# Mutational analysis of a minibinder against a nuclear transport factor 2 family protein

The target is a nuclear transport factor 2 family protein from Alphaproteobacteria.

Target sequence: MRAEEYEARLRDAMLRGAVTELDELLSDDLIFTNQDGMRLSKSDDLAAHASGMLKIHTLDNCGAPEFRHLADATVVRIETEVTGSFDGQPFSGFFAYTRIWHREDERWKIIAGHCSPVTSGR

Starting binder sequence: DLAEKFKEELKHMSKEEAVRLFFRLMRAYRYIEEEERRHHHHGGGGREFREAKEILRELFRVIFRYIRDRFFSDRRDFNEFLRWIASFLPL

Computed backbone of the complex, before any changes:
Amino acid sequence: MRAEEYEARLRDAMLRGAVTELDELLSDDLIFTNQDGMRLSKSDDLAAHASGMLKIHTLDNCGAPEFRHLADATVVRIETEVTGSFDGQPFSGFFAYTRIWHREDERWKIIAGHCSPVTSGR
Amino acid sequence: DLAEKFKEELKHMSKEEAVRLFFRLMRAYRYIEEEERRHHHHGGGGREFREAKEILRELFRVIFRYIRDRFFSDRRDFNEFLRWIASFLPL
């Protein structure tokens, strides 16, 4: 199964707040760094979705995603327009993501990523 | 009152410490959600779980407002602050 299909599953799981599926898509050893250089864990991400405080309403790609395929990994660069709410407070914005998918047995999991907001859509 | 004591503790925290505490409380919330589901089949009262969750939500709001007011005070746009919050999450 290709990483493109896993990216679609990730998007769907976030829109549904499907914590069990997000758990399957994220490595237990996830290395995630945000725009401030802070490291976040898989447990942090799952807790945000499970709390019910974070809701994702829409996720729309801005332009074509970029894929770099390796033997057991795929690097994805994608820009996404996001709308959602956090504790009932609506937000919208554009985010640039780099994600690294790694094949673990017969499944792909995100092992690393970075997110920065961008000031305008593309 | 618990919220006021919590605010006093926050004054001694760096931005990173406050954010990590925020996510730690969210993990505690997830744990309570999981425990509530495990006890659903026993007809056990949801009151204690609801009360614990409400306390955690109040603490979330205190930290949320603290981070906004302390570290985003020159930015009054809730949307920009919330976009920053969202940047902590893998999507």

All structures and binding outcomes here are predictions, with no measured affinities behind them.

Trial 1. M26Q+L89V alters the starting binder, the initial template. In helix 2, M26 packs against target A47, A48, M53 and F86; in helix 4, L89 touches target L54. Predicted affinity falls, and the variant has no reliable placement on the target. Either a polar amide in a nonpolar patch or the shorter valine could be responsible.

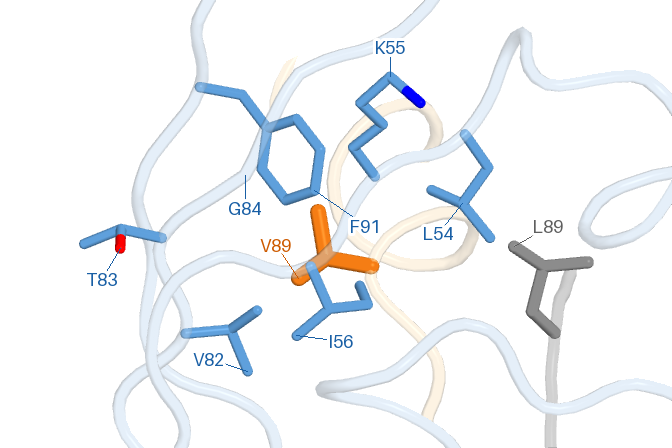
L89V overlaid on the template's pose near target L54, I56 and V82, with the old side chain gray, the new one orange and target residues blue. Each close-up shows one of several predicted models, with close polar atoms joined by dashes; only those that persist from model to model count as bonds in the text.

Trial 2. R65Y+L82I replaces a helix 3 arginine that has no lasting target contact and a helix 4 leucine lying against target Q89 and F91. The modelled interaction is essentially unchanged. Y65 only grazes target D87 and Q89, while I82 keeps the F91 contact, which probably suits either aliphatic side chain. Neither mutation is kept.

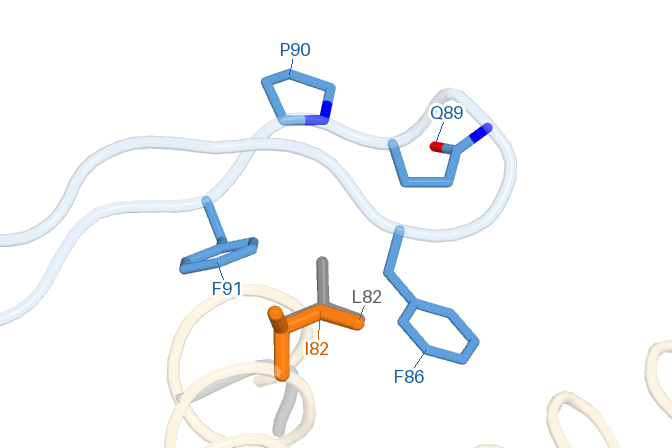
L82I beside target F86, Q89, P90 and F91.

Trial 3. R65Y is tested alone, again replacing an arginine that stays clear of the target. Predicted affinity holds level, and the template stands. The tyrosine finds no steady partner either, which suggests that both mutations in trial 2 are individually about neutral.

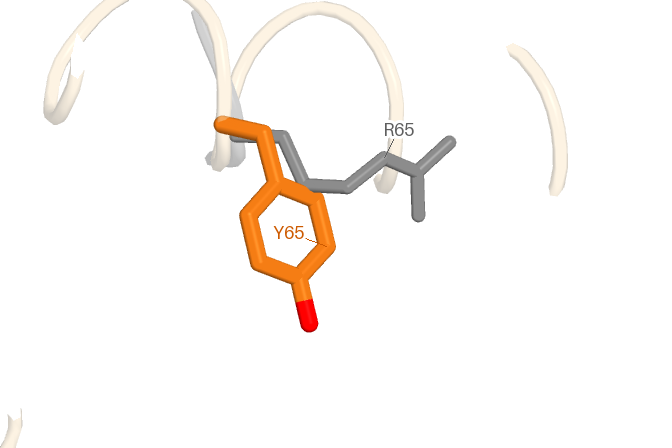
R65Y, with no target residue close enough to draw.

Trial 4. E33D+F88L changes a helix 2 glutamate that brushes target A50 and a helix 4 phenylalanine resting on target N34, M38 and L40. The variant is predicted to bind about as well and is not adopted. D33 loses the marginal contact, while L88 reaches the same partners as phenylalanine, so an aromatic ring seems unnecessary there.

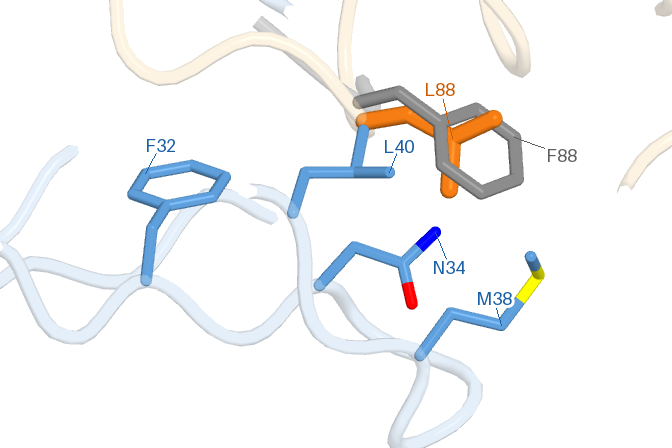
F88L beside target F32, N34, M38 and L40.

Trial 5. L82I+F88S+P90M revisits L82, on target Q89 and F91, and F88, on target N34, M38 and L40. It also replaces P90 in the C-terminal tail, which touches target L30, F32 and D45. The modelled interaction gets stronger, and this variant becomes the template. I82 retains target F91, and S88 hydrogen-bonds to target N34 while still touching L40. M90 enters a hydrophobic pocket formed by target M14, L54, I56, V82 and F95, and its backbone hydrogen-bonds to target Y97. Binder L91 moves into the site that proline occupied. Filling the pocket with a flexible nonpolar chain is a plausible reason for the gain, although no variant isolates it.

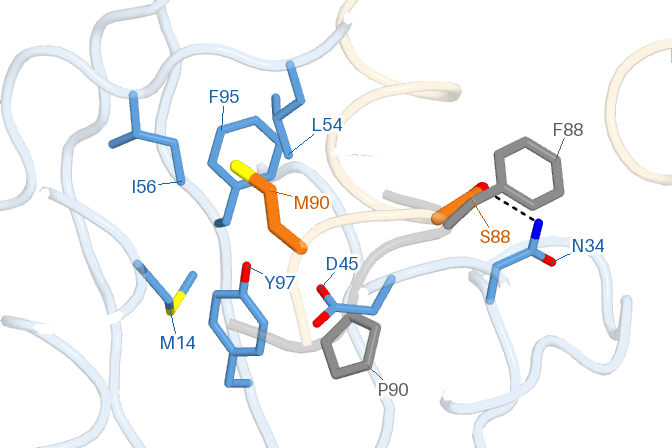
P90M+F88S with target M14, N34, L54, I56, F95 and Y97.

Trial 6. L89R replaces a leucine that now sits against target D44, A48 and F86. Predicted affinity falls sharply, so the mutation is discarded. No dependable pose emerges. Despite the nearby aspartate, the site probably cannot accommodate a long, charged side chain.

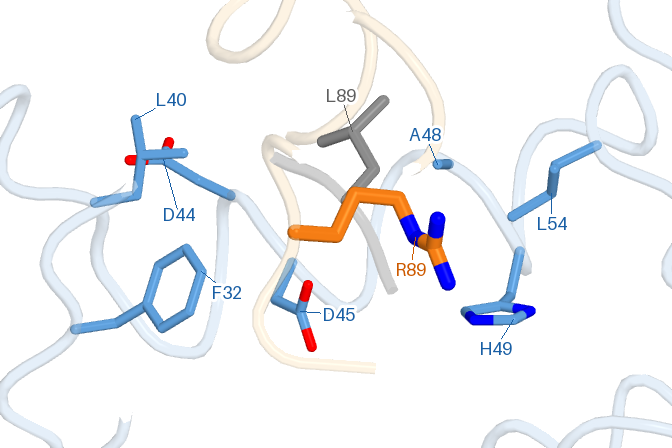
L89R near target L40, D44, D45, A48 and L54.

Trial 7. Y29H+L91W alters a helix 2 tyrosine touching target A50 and S51, along with the terminal leucine. L91 packs against target L26, L30, F32 and D45, and its backbone hydrogen-bonds to D45 and R99. This pair is predicted to bind worse and is dropped. H29 has no stable contact, W91 loses both hydrogen bonds, and binder M90 loses its bond to target Y97. The bulky indole may displace the tail, but the lost tyrosine packing could also contribute.

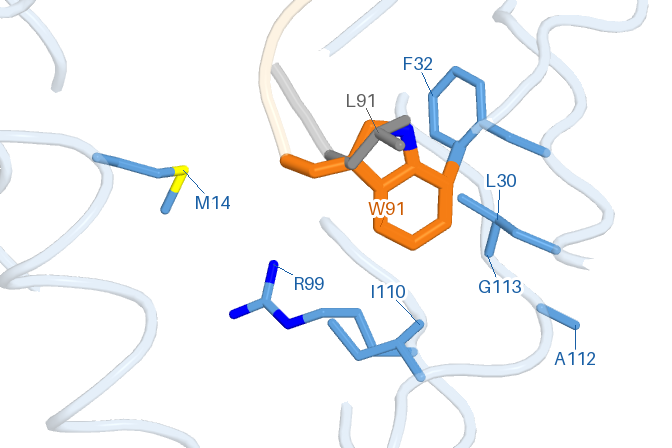
L91W near target M14, L30, F32 and R99.

Trial 8. F23H+I82L+S88N changes F23, which lies in helix 2 against target M38 and L40, together with I82 on target F91 and S88, bonded to target N34. The modelled interaction weakens, leaving the template in place. L82 and N88 preserve the F91 contact and the N34 bond, respectively. H23 loses target M38, and binder M90 loses target M14. A polar ring may suit the M38/L40 patch poorly, though the three effects cannot be separated.

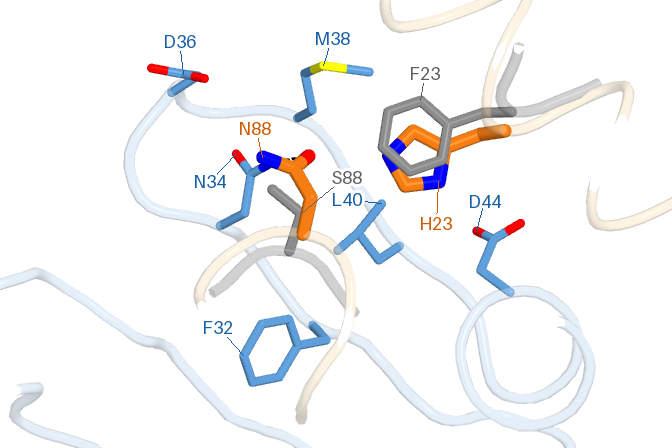
S88N+F23H with target N34, D36, M38 and L40.

Trial 9. F23H+M90Y again replaces the phenylalanine on target M38 and L40, this time with the methionine in the hydrophobic pocket. The variant is predicted to bind far worse and is rejected. Its position on the target is uncertain. The drop exceeds that of trial 8, which shares F23H, suggesting that a rigid, hydroxyl-bearing ring fits the pocket badly.

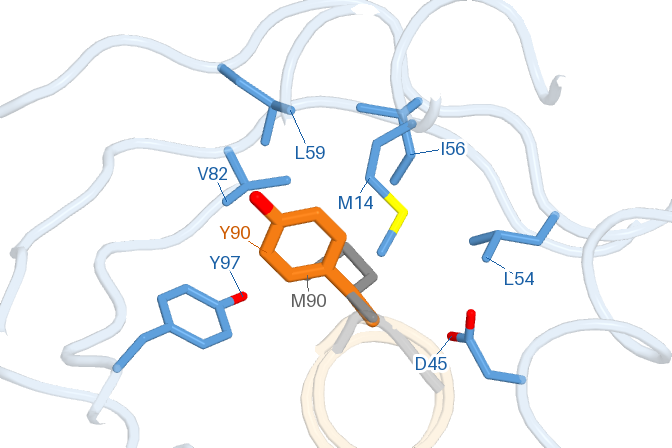
M90Y among target M14, L54, I56, V82 and Y97.

Trial 10. E33L+F60M replaces the glutamate at the edge of target A50 and a helix 3 phenylalanine packed against target S51 and M53. Predicted affinity rises substantially, and both mutations enter the template. L33 and M60 touch those same residues only lightly, so the contacts do not explain the gain. Leucine's high helix propensity or altered packing within the binder might contribute.

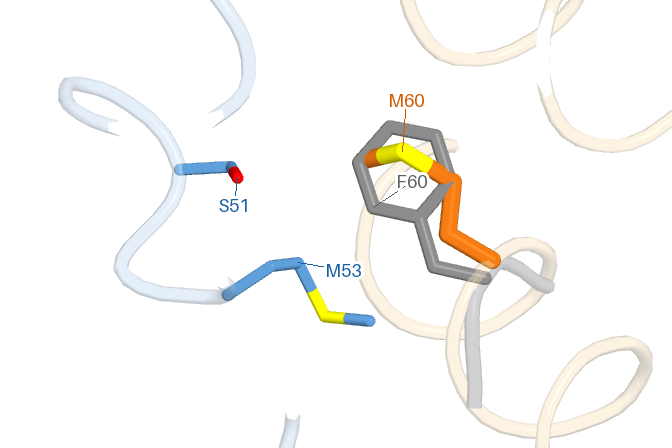
F60M beside target S51 and M53.

Trial 11. W84F replaces a helix 4 tryptophan that lies against target Q35 and M38 and hydrogen-bonds to target D36. The modelled interaction gets weaker, and tryptophan stays. F84 merely rests against D36. Phenylalanine is smaller and lacks the indole NH, which likely accounts for the loss of both packing and hydrogen bonding.

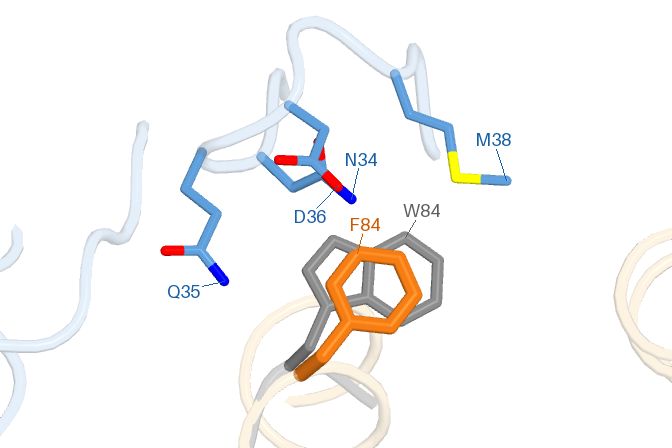
W84F beside target N34, Q35, D36 and M38.

Trial 12. R61K+A86E+S87N alters R61 in helix 3, which touches target M53 and forms a salt bridge with target D87. In helix 4, A86 faces target F91 and F95, and S87 meets target F95, C115 and P117. Predicted affinity falls steeply, and none of the three is retained. The complex cannot be modelled with confidence. Forcing a carboxylate against two phenylalanines is a likely cause, though the other mutations may add to it.

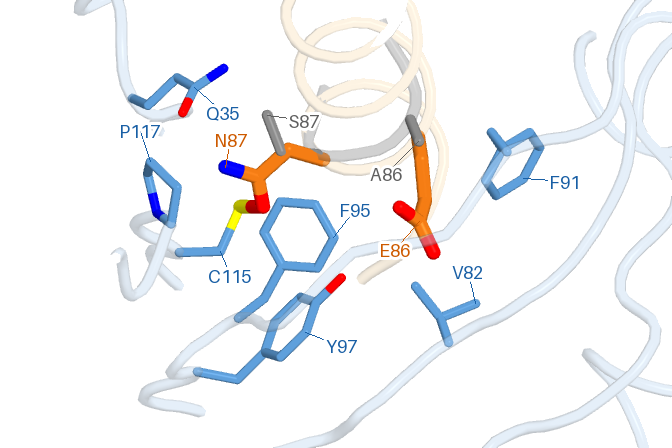
S87N+A86E near target F91, F95, C115 and P117.

Trial 13. R30Y+L89V changes a helix 2 arginine that touches target S43 and L46 and forms a salt bridge with target D23, plus the leucine on target D44, A48 and F86. The variant is predicted to bind better and becomes the template. Y30 keeps the S43 and L46 contacts without the salt bridge, V89 packs against target A48, and binder M26 gains target D44. The tyrosine ring may cover the target helix more effectively, but credit cannot be divided. L89V also appears in trial 1, so that loss probably reflects M26Q or the earlier arrangement of the tail.

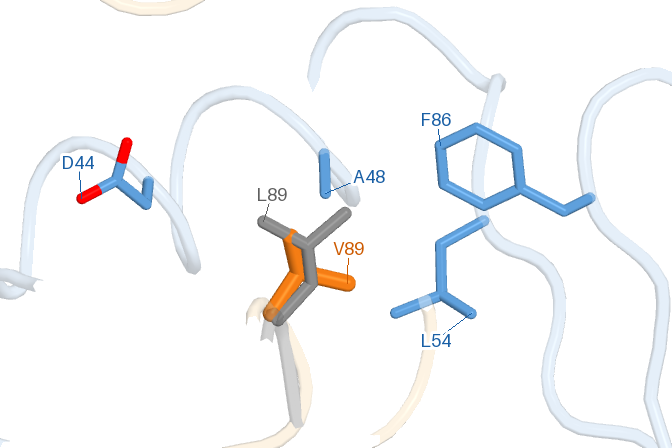
L89V near target D44, A48, L54 and F86.

Trial 14. Y30S+W84S shrinks the tyrosine on target S43 and L46 and the tryptophan on target D36 and M38. Predicted affinity falls, and the template is unchanged. S30 hydrogen-bonds to the backbone of target S43, and S84 still bonds to target D36, but they lose L46 and M38, respectively. Hydrogen bonds apparently do not make up for the missing nonpolar surface.

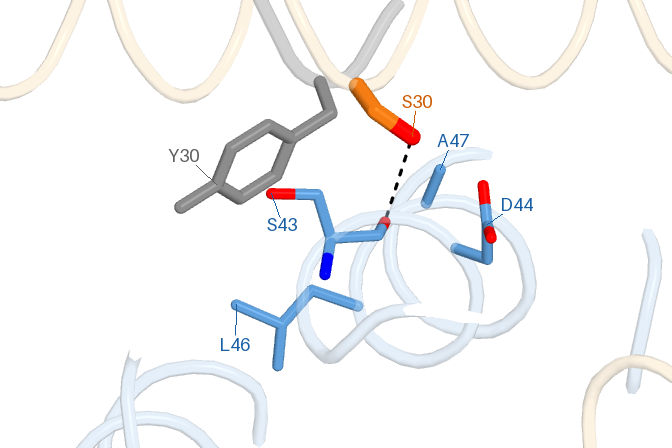
Y30S beside target S43, D44, L46 and A47.

Trial 15. F78R replaces a helix 4 phenylalanine lying against target Q89. The modelled interaction strengthens, and the mutation joins the template. R78 has no persistent target contact, but binder R68 now hydrogen-bonds to target Q89, I82 packs against it, and binder A86 reaches target F86. The benefit seems indirect: removing the ring may let neighbouring residues settle against this edge.

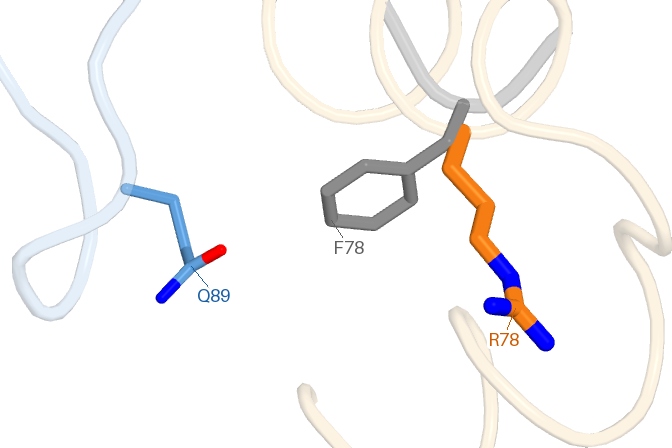
F78R near target Q89.

Trial 16. F64M+R65K+L91Y alters F64 in helix 3, which covers target M53, F86, D87 and Q89, and R65, now in a salt bridge with target D87. It also replaces L91, anchored at target L30, F32, D45 and R99. This combination is predicted to bind worse and is set aside. M64 keeps only F86 and D87, and K65 loses the salt bridge. Y91 adds contacts, including a hydrogen bond to the backbone of target S41, but gives up its own backbone bond to target D45. The losses together presumably outweigh the additions.

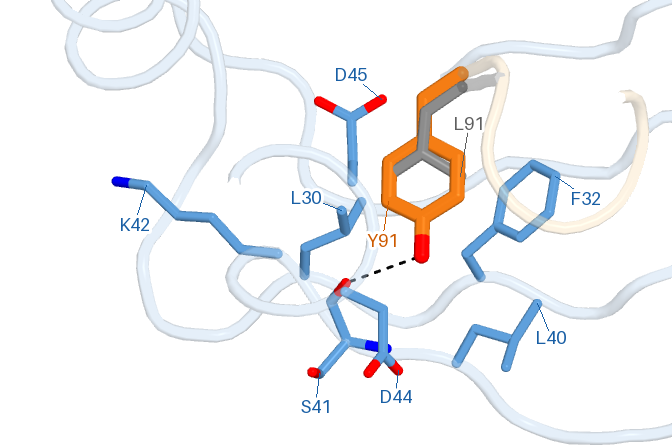
L91Y among target L30, F32, S41 and D45.

Trial 17. V19A shortens a helix 2 valine that has no steady target contact in this template. Predicted affinity falls, so valine is retained. A19 touches target M38 and binder K15 pairs with target D36, while binder M26 loses target D44 and binder Y29 loses target A47 and A50. The smaller side chain may let helix 2 shift, trading away more useful contacts.

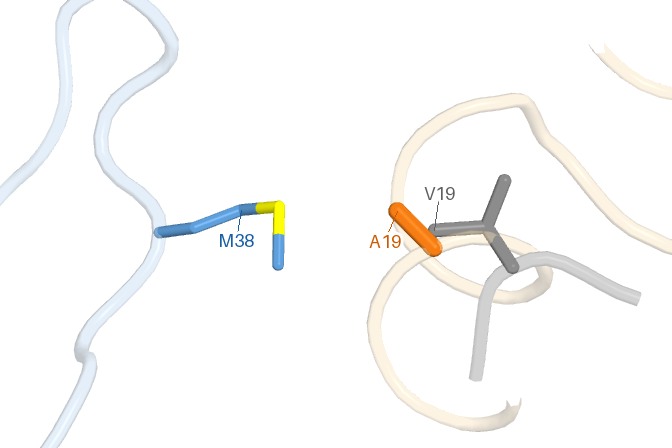
V19A beside target M38.

The best design is the template from trial 15, carrying R30Y+E33L+F60M+F78R+L82I+F88S+L89V+P90M. It is predicted to bind far better than the starting binder, with a confidently modelled interface.

Final binder sequence: DLAEKFKEELKHMSKEEAVRLFFRLMRAYYYILEEERRHHHHGGGGREFREAKEILRELMRVIFRYIRDRFFSDRRDRNEFIRWIASSVML

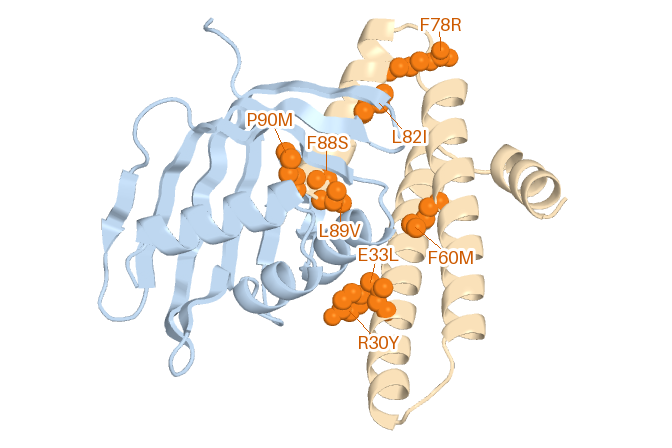
The final complex, with the target pale blue, the binder pale orange and side chains that differ from the start shown as orange spheres.

The predictions favor a binder anchored by its tail: flexible, nonpolar M90 in the pocket lined by target I56, V82 and F95, and L91 against target L30 and F32, with backbone bonds to target D45, Y97 and R99. Helix 4 does best with tryptophan at 84, offering both packing and a hydrogen bond to target D36. Small residues suit binder positions 86 to 88, and position 89 favors an aliphatic side chain.

In helix 2, the favored designs place F23 on target M38 and L40, and M26, Y29 and Y30 along the target helix from S43 to S51, with V19 in support. Helix 3 sets F64 against target M53 and F86, and arginines beside target D87 and Q89. The L33/M60 pair and R78 are also favored, despite little direct contact.

The predictions argue against arginine at binder position 89 and phenylalanine at 84. Less certainly, because these mutations come in combinations, they disfavor a charge at 86, large rings at 90 or 91, and small or polar replacements for the packing residues of helix 2.